Designing a minibinder against UPF0291 protein TherJR_2372

The starting design was a helical minibinder of 90 residues that could not be placed reliably on its target, the UPF0291 protein TherJR_2372 from Bacillota. All structures and binding effects described here came from computation, not experiment.

Target sequence: MIDRDLIDRINYLAWKKKQEGLTAEEAEEQKKLRDIYLRNIRQQVKASLDALKQAQQGQHKNKEHGHGCNCHHCKN

Starting binder sequence: QNELNISEIIKIIKAFLKKVKEAMKKGGGGAKYFIAALIKLILAPARKSGNSEAAKIAEELIEHVERIDVYDEEEQEELLDVFEDVLEEQ

Each design applied one or more swaps to the current lead, meaning the best design so far, and was compared with it. Swaps always refer to binder residues.

1. I57M left predicted binding about the same. This exchanged a branched hydrophobic side chain in helix 3 for a more flexible one. Neither version had a dependable position on the target, so there were no contacts to compare, and the starting design remained the current lead.

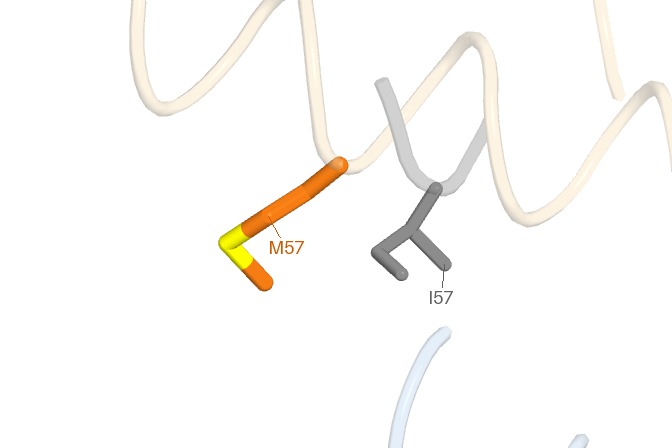
Close-up of I57M with the old binder laid onto the new pose, the old side chain gray and the new one orange; target residues, blue in other close-ups, are too distant to be drawn. Throughout, dashed lines are the polar contacts of just the one model drawn; the text goes by what most predictions agree on, which may be fewer bonds.

2. E3S+E60D made no real difference to predicted affinity. One swap removed a negative charge from the opening loop, and the other shortened an acidic side chain in helix 3. The binder's placement stayed uncertain, and neither was kept.

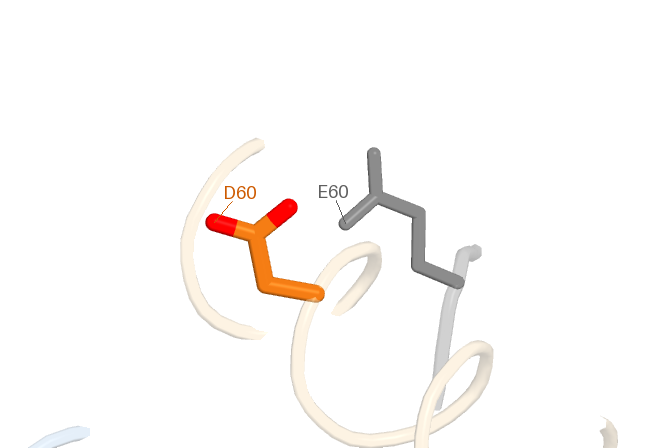
Close-up of E60D with the old binder laid onto the new pose and no target residue near enough to draw.

3. With I6F, predicted binding was stronger, and this design became the current lead. The binder now had a defined position, with F6 in helix 1 resting against target L49, L52 and K53 and forming a backbone hydrogen bond with target Q56. The broad aromatic ring probably covered the leucines and the lysine's hydrocarbon stem better than isoleucine could, giving the binder an anchor.

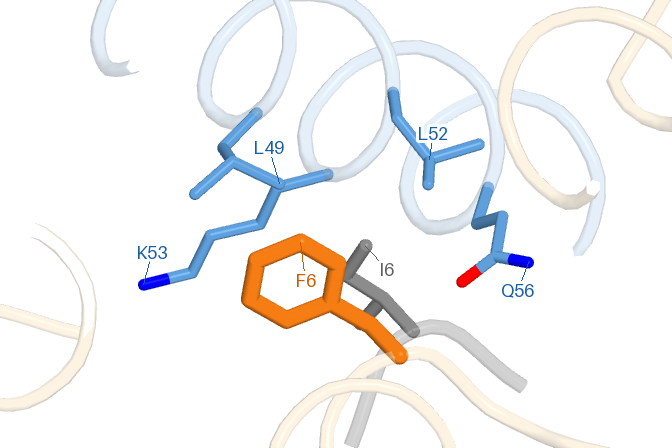
Close-up of I6F with target L49, L52, K53 and Q56.

4. L61K+V82G was predicted to bind worse and was discarded. In helix 3, L61 had lain against target I41, Q44 and V45, while V82 in helix 4 had met target L38 and R42. Afterwards the binder could no longer be placed reliably. Either a charge in a hydrophobic patch or a glycine, which removes packing and loosens helices, could have been responsible.

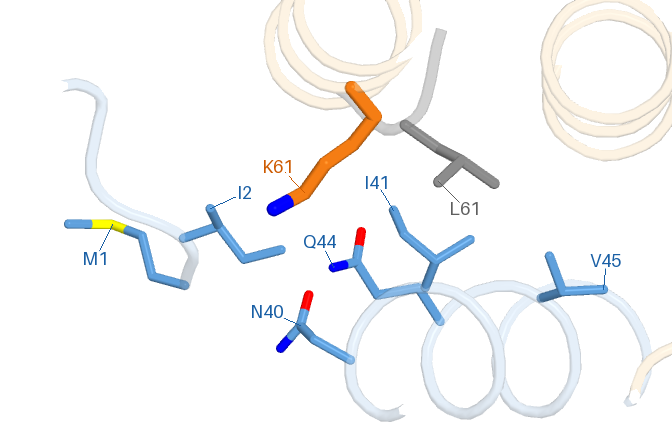
Close-up of L61K with target M1, I2, N40, I41, Q44 and V45.

5. Predicted affinity fell sharply with V82N+E89G, so the current lead stood. Both swaps lay in helix 4, and the binder again lost its defined position. Polar asparagine was probably a poor substitute for valine against target L38 and R42. E89 had only grazed target R42 and K46, but glycine there may also have weakened the helix.

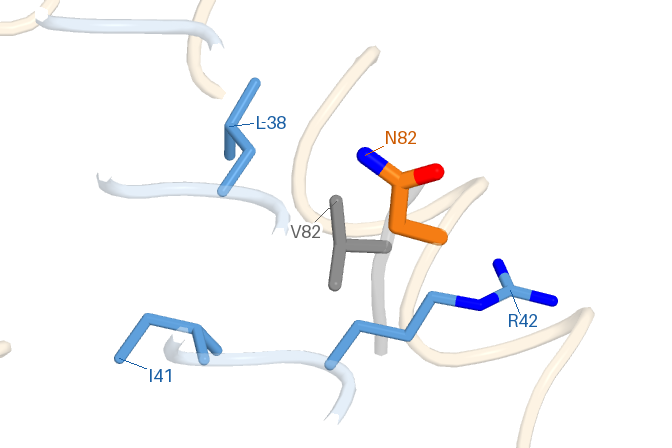
Close-up of V82N with target L38, I41 and R42.

6. D72E+L87M was predicted to be tolerated, without a gain, and was not kept. Loop residue E72 preserved the salt bridge to target K17, leaned against that lysine and hydrogen-bonded to target Q30. In helix 4, M87 settled onto target L49, which leucine had scarcely reached. Binder E89 also gained a salt bridge to target K46. Losses may have offset all this: binder E75 gave up its bonds to target Q30 and R34, and binder V82 left target L38.

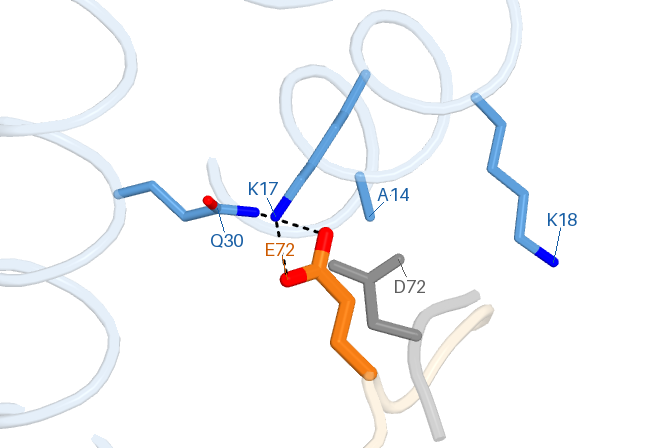
Close-up of D72E with target A14, K17, K18 and Q30.

7. Q1A+I42V was predicted to bind about as well as the current lead, which stayed in place. The terminal swap removed only a glancing contact with target K63. In helix 2, the smaller valine still met target L49, as isoleucine had. Elsewhere, binder D72, E75 and F83 lost interactions with target K17, Q30 and I41, respectively, at no evident cost.

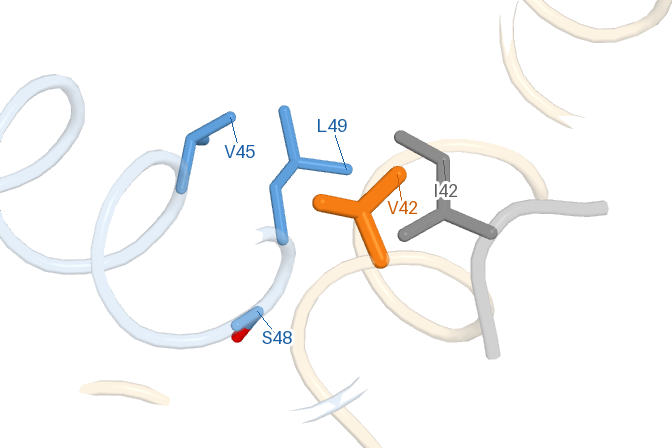
Close-up of I42V with target V45, S48 and L49.

8. D72E alone left predicted affinity essentially unchanged and was not carried forward. The longer loop side chain formed salt bridges with target K17 and R34, where aspartate had paired only with K17. Binder E74 also paired with target R34, but binder E75 lost its hydrogen bond to target Q30, and binder V82 its packing with target L38. Exposed salt bridges often add little because water competes for the charges.

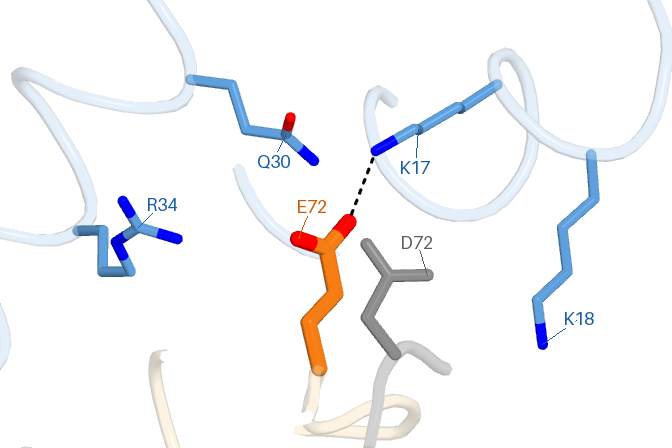
Close-up of D72E with target K17, K18, Q30 and R34.

9. The modelled interface improved greatly with D69G+E75L, which became the current lead. In helix 4, E75 had hydrogen-bonded to target Q30 and formed a salt bridge with target R34. Leucine instead nestled among target I10, R34, Y37 and L38, while binder D72 and E74 took over pairing with R34 from E75 and E78. D72 also exchanged target K17 for A14. In the preceding loop, glycine gave up D69's packing and backbone hydrogen bond with target N11. Filling a largely hydrophobic patch seems the likeliest benefit, although a more flexible loop may have contributed.

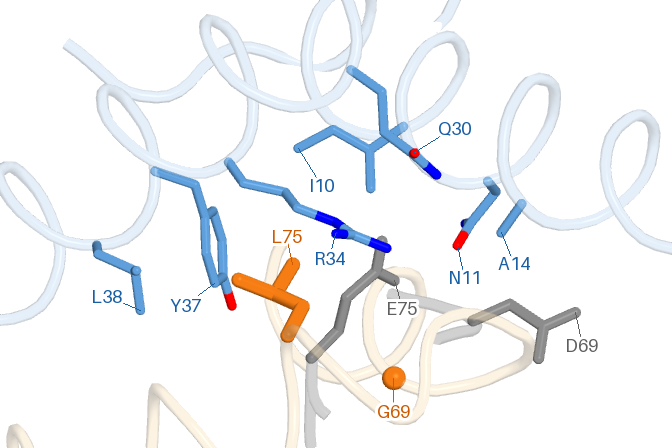
Close-up of D69G+E75L with target I10, N11, A14, Q30, R34, Y37 and L38.

10. N5Y+V86W weakened predicted binding and was dropped. Loop position 5 only brushed target Q56 before and after. In helix 4, V86 had fitted against target V45 and K46, whereas tryptophan met V45 and L49. Binder I57 gained target S48, but binder E89 lost its salt bridge to target K46, and binder Q90 and L75 lost target L49 and I10, respectively. The bulky ring may have crowded its neighbours.

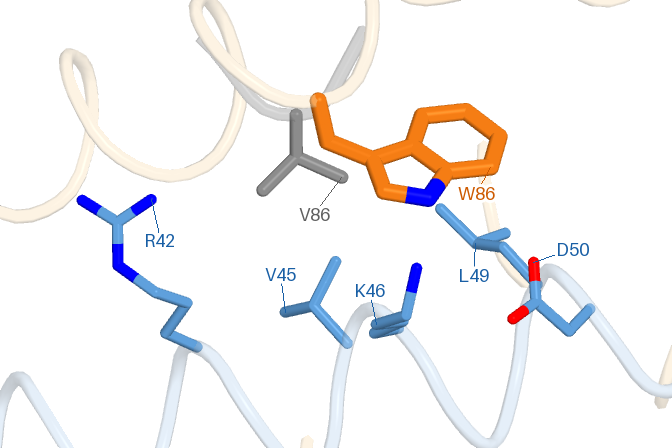
Close-up of V86W with target R42, V45, K46, L49 and D50.

11. Predicted affinity rose with H64D+V70R, and both swaps entered the current lead. H64 in helix 3 had rested on target I2 and I7. Aspartate lay against target M1 and I2 and hydrogen-bonded to the I2 backbone and to Q44, with a further backbone hydrogen bond involving target Y37. Loop residue R70 made no lasting contact, where valine had skimmed target N11. Binder I57 gained target A47 and S48, and binder Y71 gained target W15, though binder L75 lost target I10. Aspartate's ability to accept hydrogen bonds plausibly helped, but it was not tested alone.

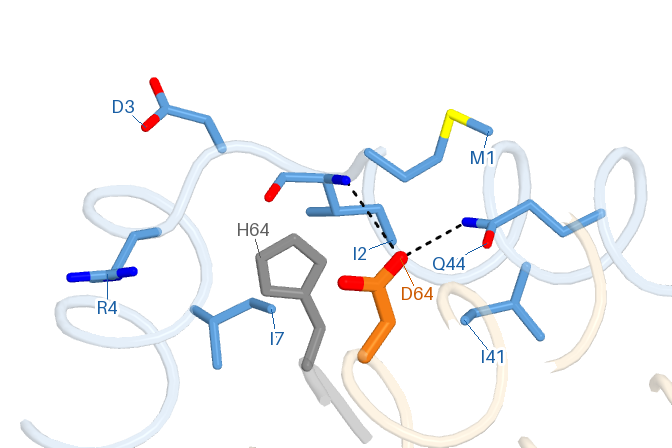
Close-up of H64D with target M1, I2, D3, R4, I7, I41 and Q44.

12. R67A+Y71E was predicted to be advantageous and became the current lead. R67 in helix 3 had held its positive charge near target R4. Alanine removed that charge while preserving the packing against target I7 and the backbone hydrogen bond with target N11. In the loop, Y71 had covered target A14, W15 and K18; glutamate retained only K18, adding a backbone hydrogen bond with it. Both swaps made the binder more negative beside basic target residues, so either may have helped.

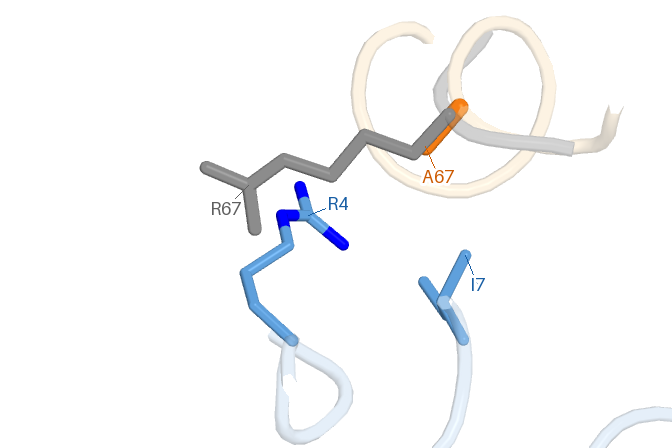
Close-up of R67A with target R4 and I7.

13. With L17A+L87I, predicted binding held steady, and the current lead was unchanged. Position 17 in helix 1 had no consistent target contact as either residue. In helix 4, I87 made fuller contact with target L49 than leucine had. As with methionine earlier, closer packing here came with no overall gain.

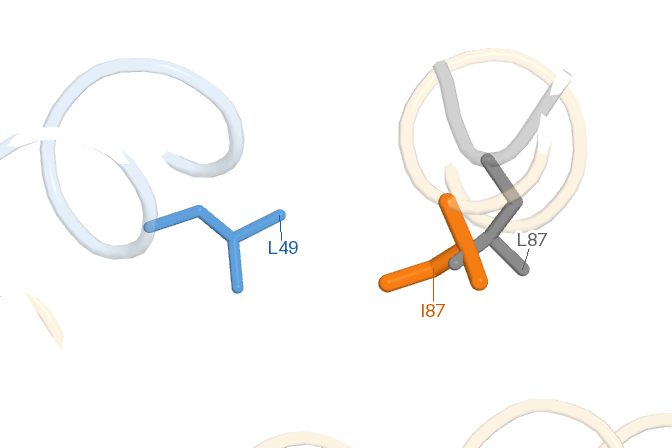
Close-up of L87I with target L49.

14. The modelled interface deteriorated with N51W+I57N, which was set aside. Loop residue N51 had touched target A55, and tryptophan extended this to A51 and Q54. In helix 3, however, asparagine lost I57's hold on target A47 and S48 and only grazed Q44. Binder F6 also lost target L49, and binder A54 lost target A51. The cause could have been missing hydrophobic packing at 57, displacement by the large ring at 51, or both.

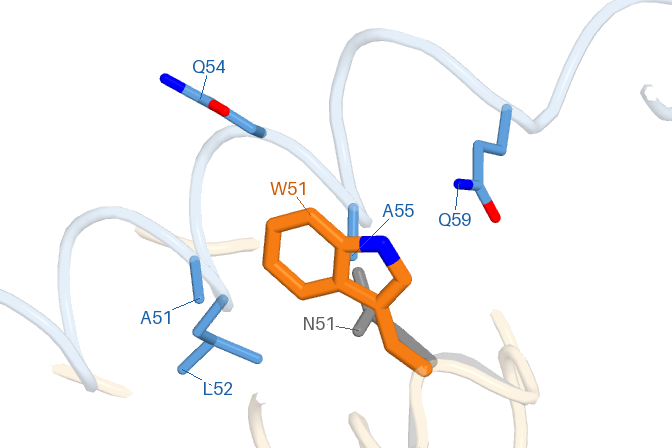
Close-up of N51W with target A51, L52, Q54, A55 and Q59.

15. L4Y+E71L was predicted to bind worse, and neither loop swap was kept. Y4 formed a backbone hydrogen bond with target Q56, which leucine had hardly touched. L71 rested against target W15 and K18 but lacked E71's backbone hydrogen bond with K18. Losing that bond or the nearby negative charge may have mattered, though the contacts did not clearly explain the result.

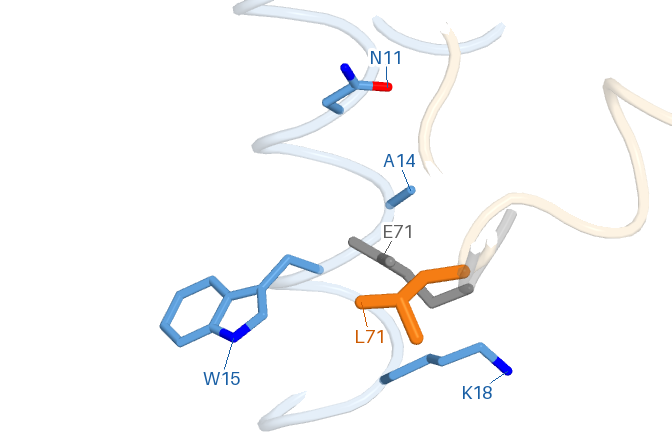
Close-up of E71L with target N11, A14, W15 and K18.

16. Predicted affinity fell with N51E+E60L, leaving the current lead in place. Glutamate at loop position 51 lost asparagine's contact with target A55. In helix 3, L60 met target M1 just as E60 had, while binder E63 lost its contact with M1. The added hydrophobic side chain thus found no new partner, and the lost packing may explain the decline.

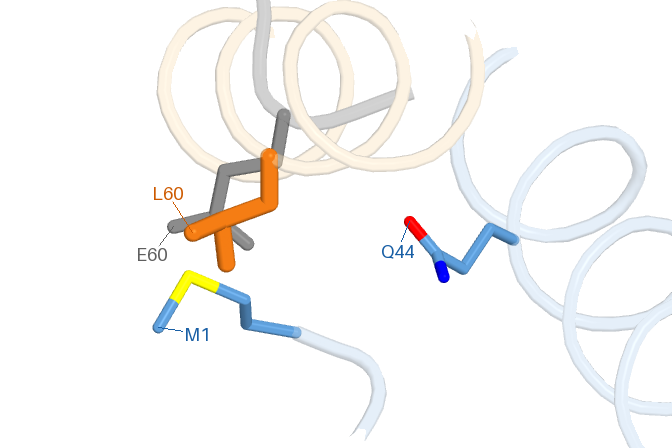
Close-up of E60L with target M1 and Q44.

17. L61S+E89Y was predicted to be damaging and was rejected. Serine in helix 3 hydrogen-bonded to target Q44 but gave up leucine's packing against target I41, Q44 and V45. Tyrosine in helix 4 lost E89's salt bridge to target K46 and found no steady partner. Binder E78 also came near the like-charged target D35. A hydrogen bond probably could not repay the combined cost in packing and charge pairing.

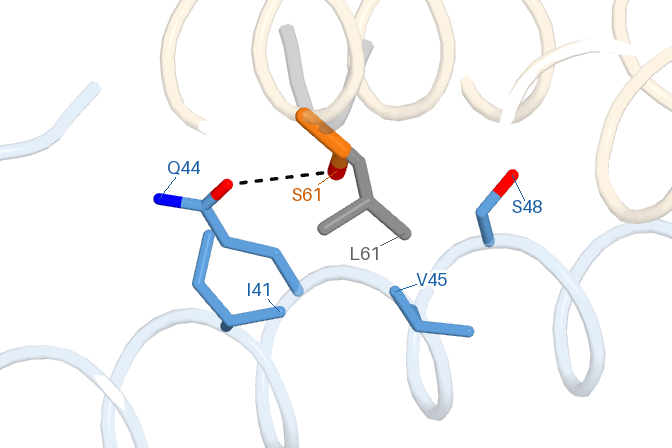
Close-up of L61S with target I41, Q44, V45 and S48.

The best design overall was design 12, carrying I6F+H64D+R67A+D69G+V70R+Y71E+E75L. Its predicted binding was far stronger than that of the starting design, and its interface was modelled with confidence.

Final binder sequence: QNELNFSEIIKIIKAFLKKVKEAMKKGGGGAKYFIAALIKLILAPARKSGNSEAAKIAEELIEDVEAIGREDEELQEELLDVFEDVLEEQ

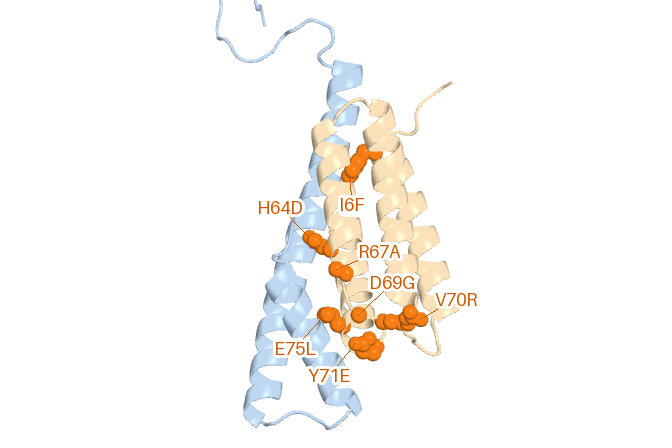
The whole final complex, with the target pale blue, the binder pale orange and the side chains that differ from the start as orange spheres.

Against this target, the predictions favored hydrophobic side chains along the helical face running from target Y37 to L52. Binder F6, the only swap shown to help on its own, supplied an aromatic ring at target L49 and L52, while binder L75 covered target Y37 and L38. Between them, binder I57, L61, L79, V82, F83 and V86 continued the packing.

Around that strip, the predictions favored complementary charge and hydrogen bonding. In the final model, binder D64 bonded to target I2 and Q44 and paired with R4, small neutral A67 sat against target I7, and binder E71 lay beside target K18. Binder E74 and E78 paired with target R34, D85 with target R42, and E89 with target K46.

The predictions argued against polar or charged residues at binder 57 and 61, glycine or asparagine at 82, tryptophan at 86, tryptophan or glutamate at 51, a positive charge near target R4, and removing the acids at binder 71 or 89. Each of these cautions came from paired swaps, so the share owed to any one position remains an inference.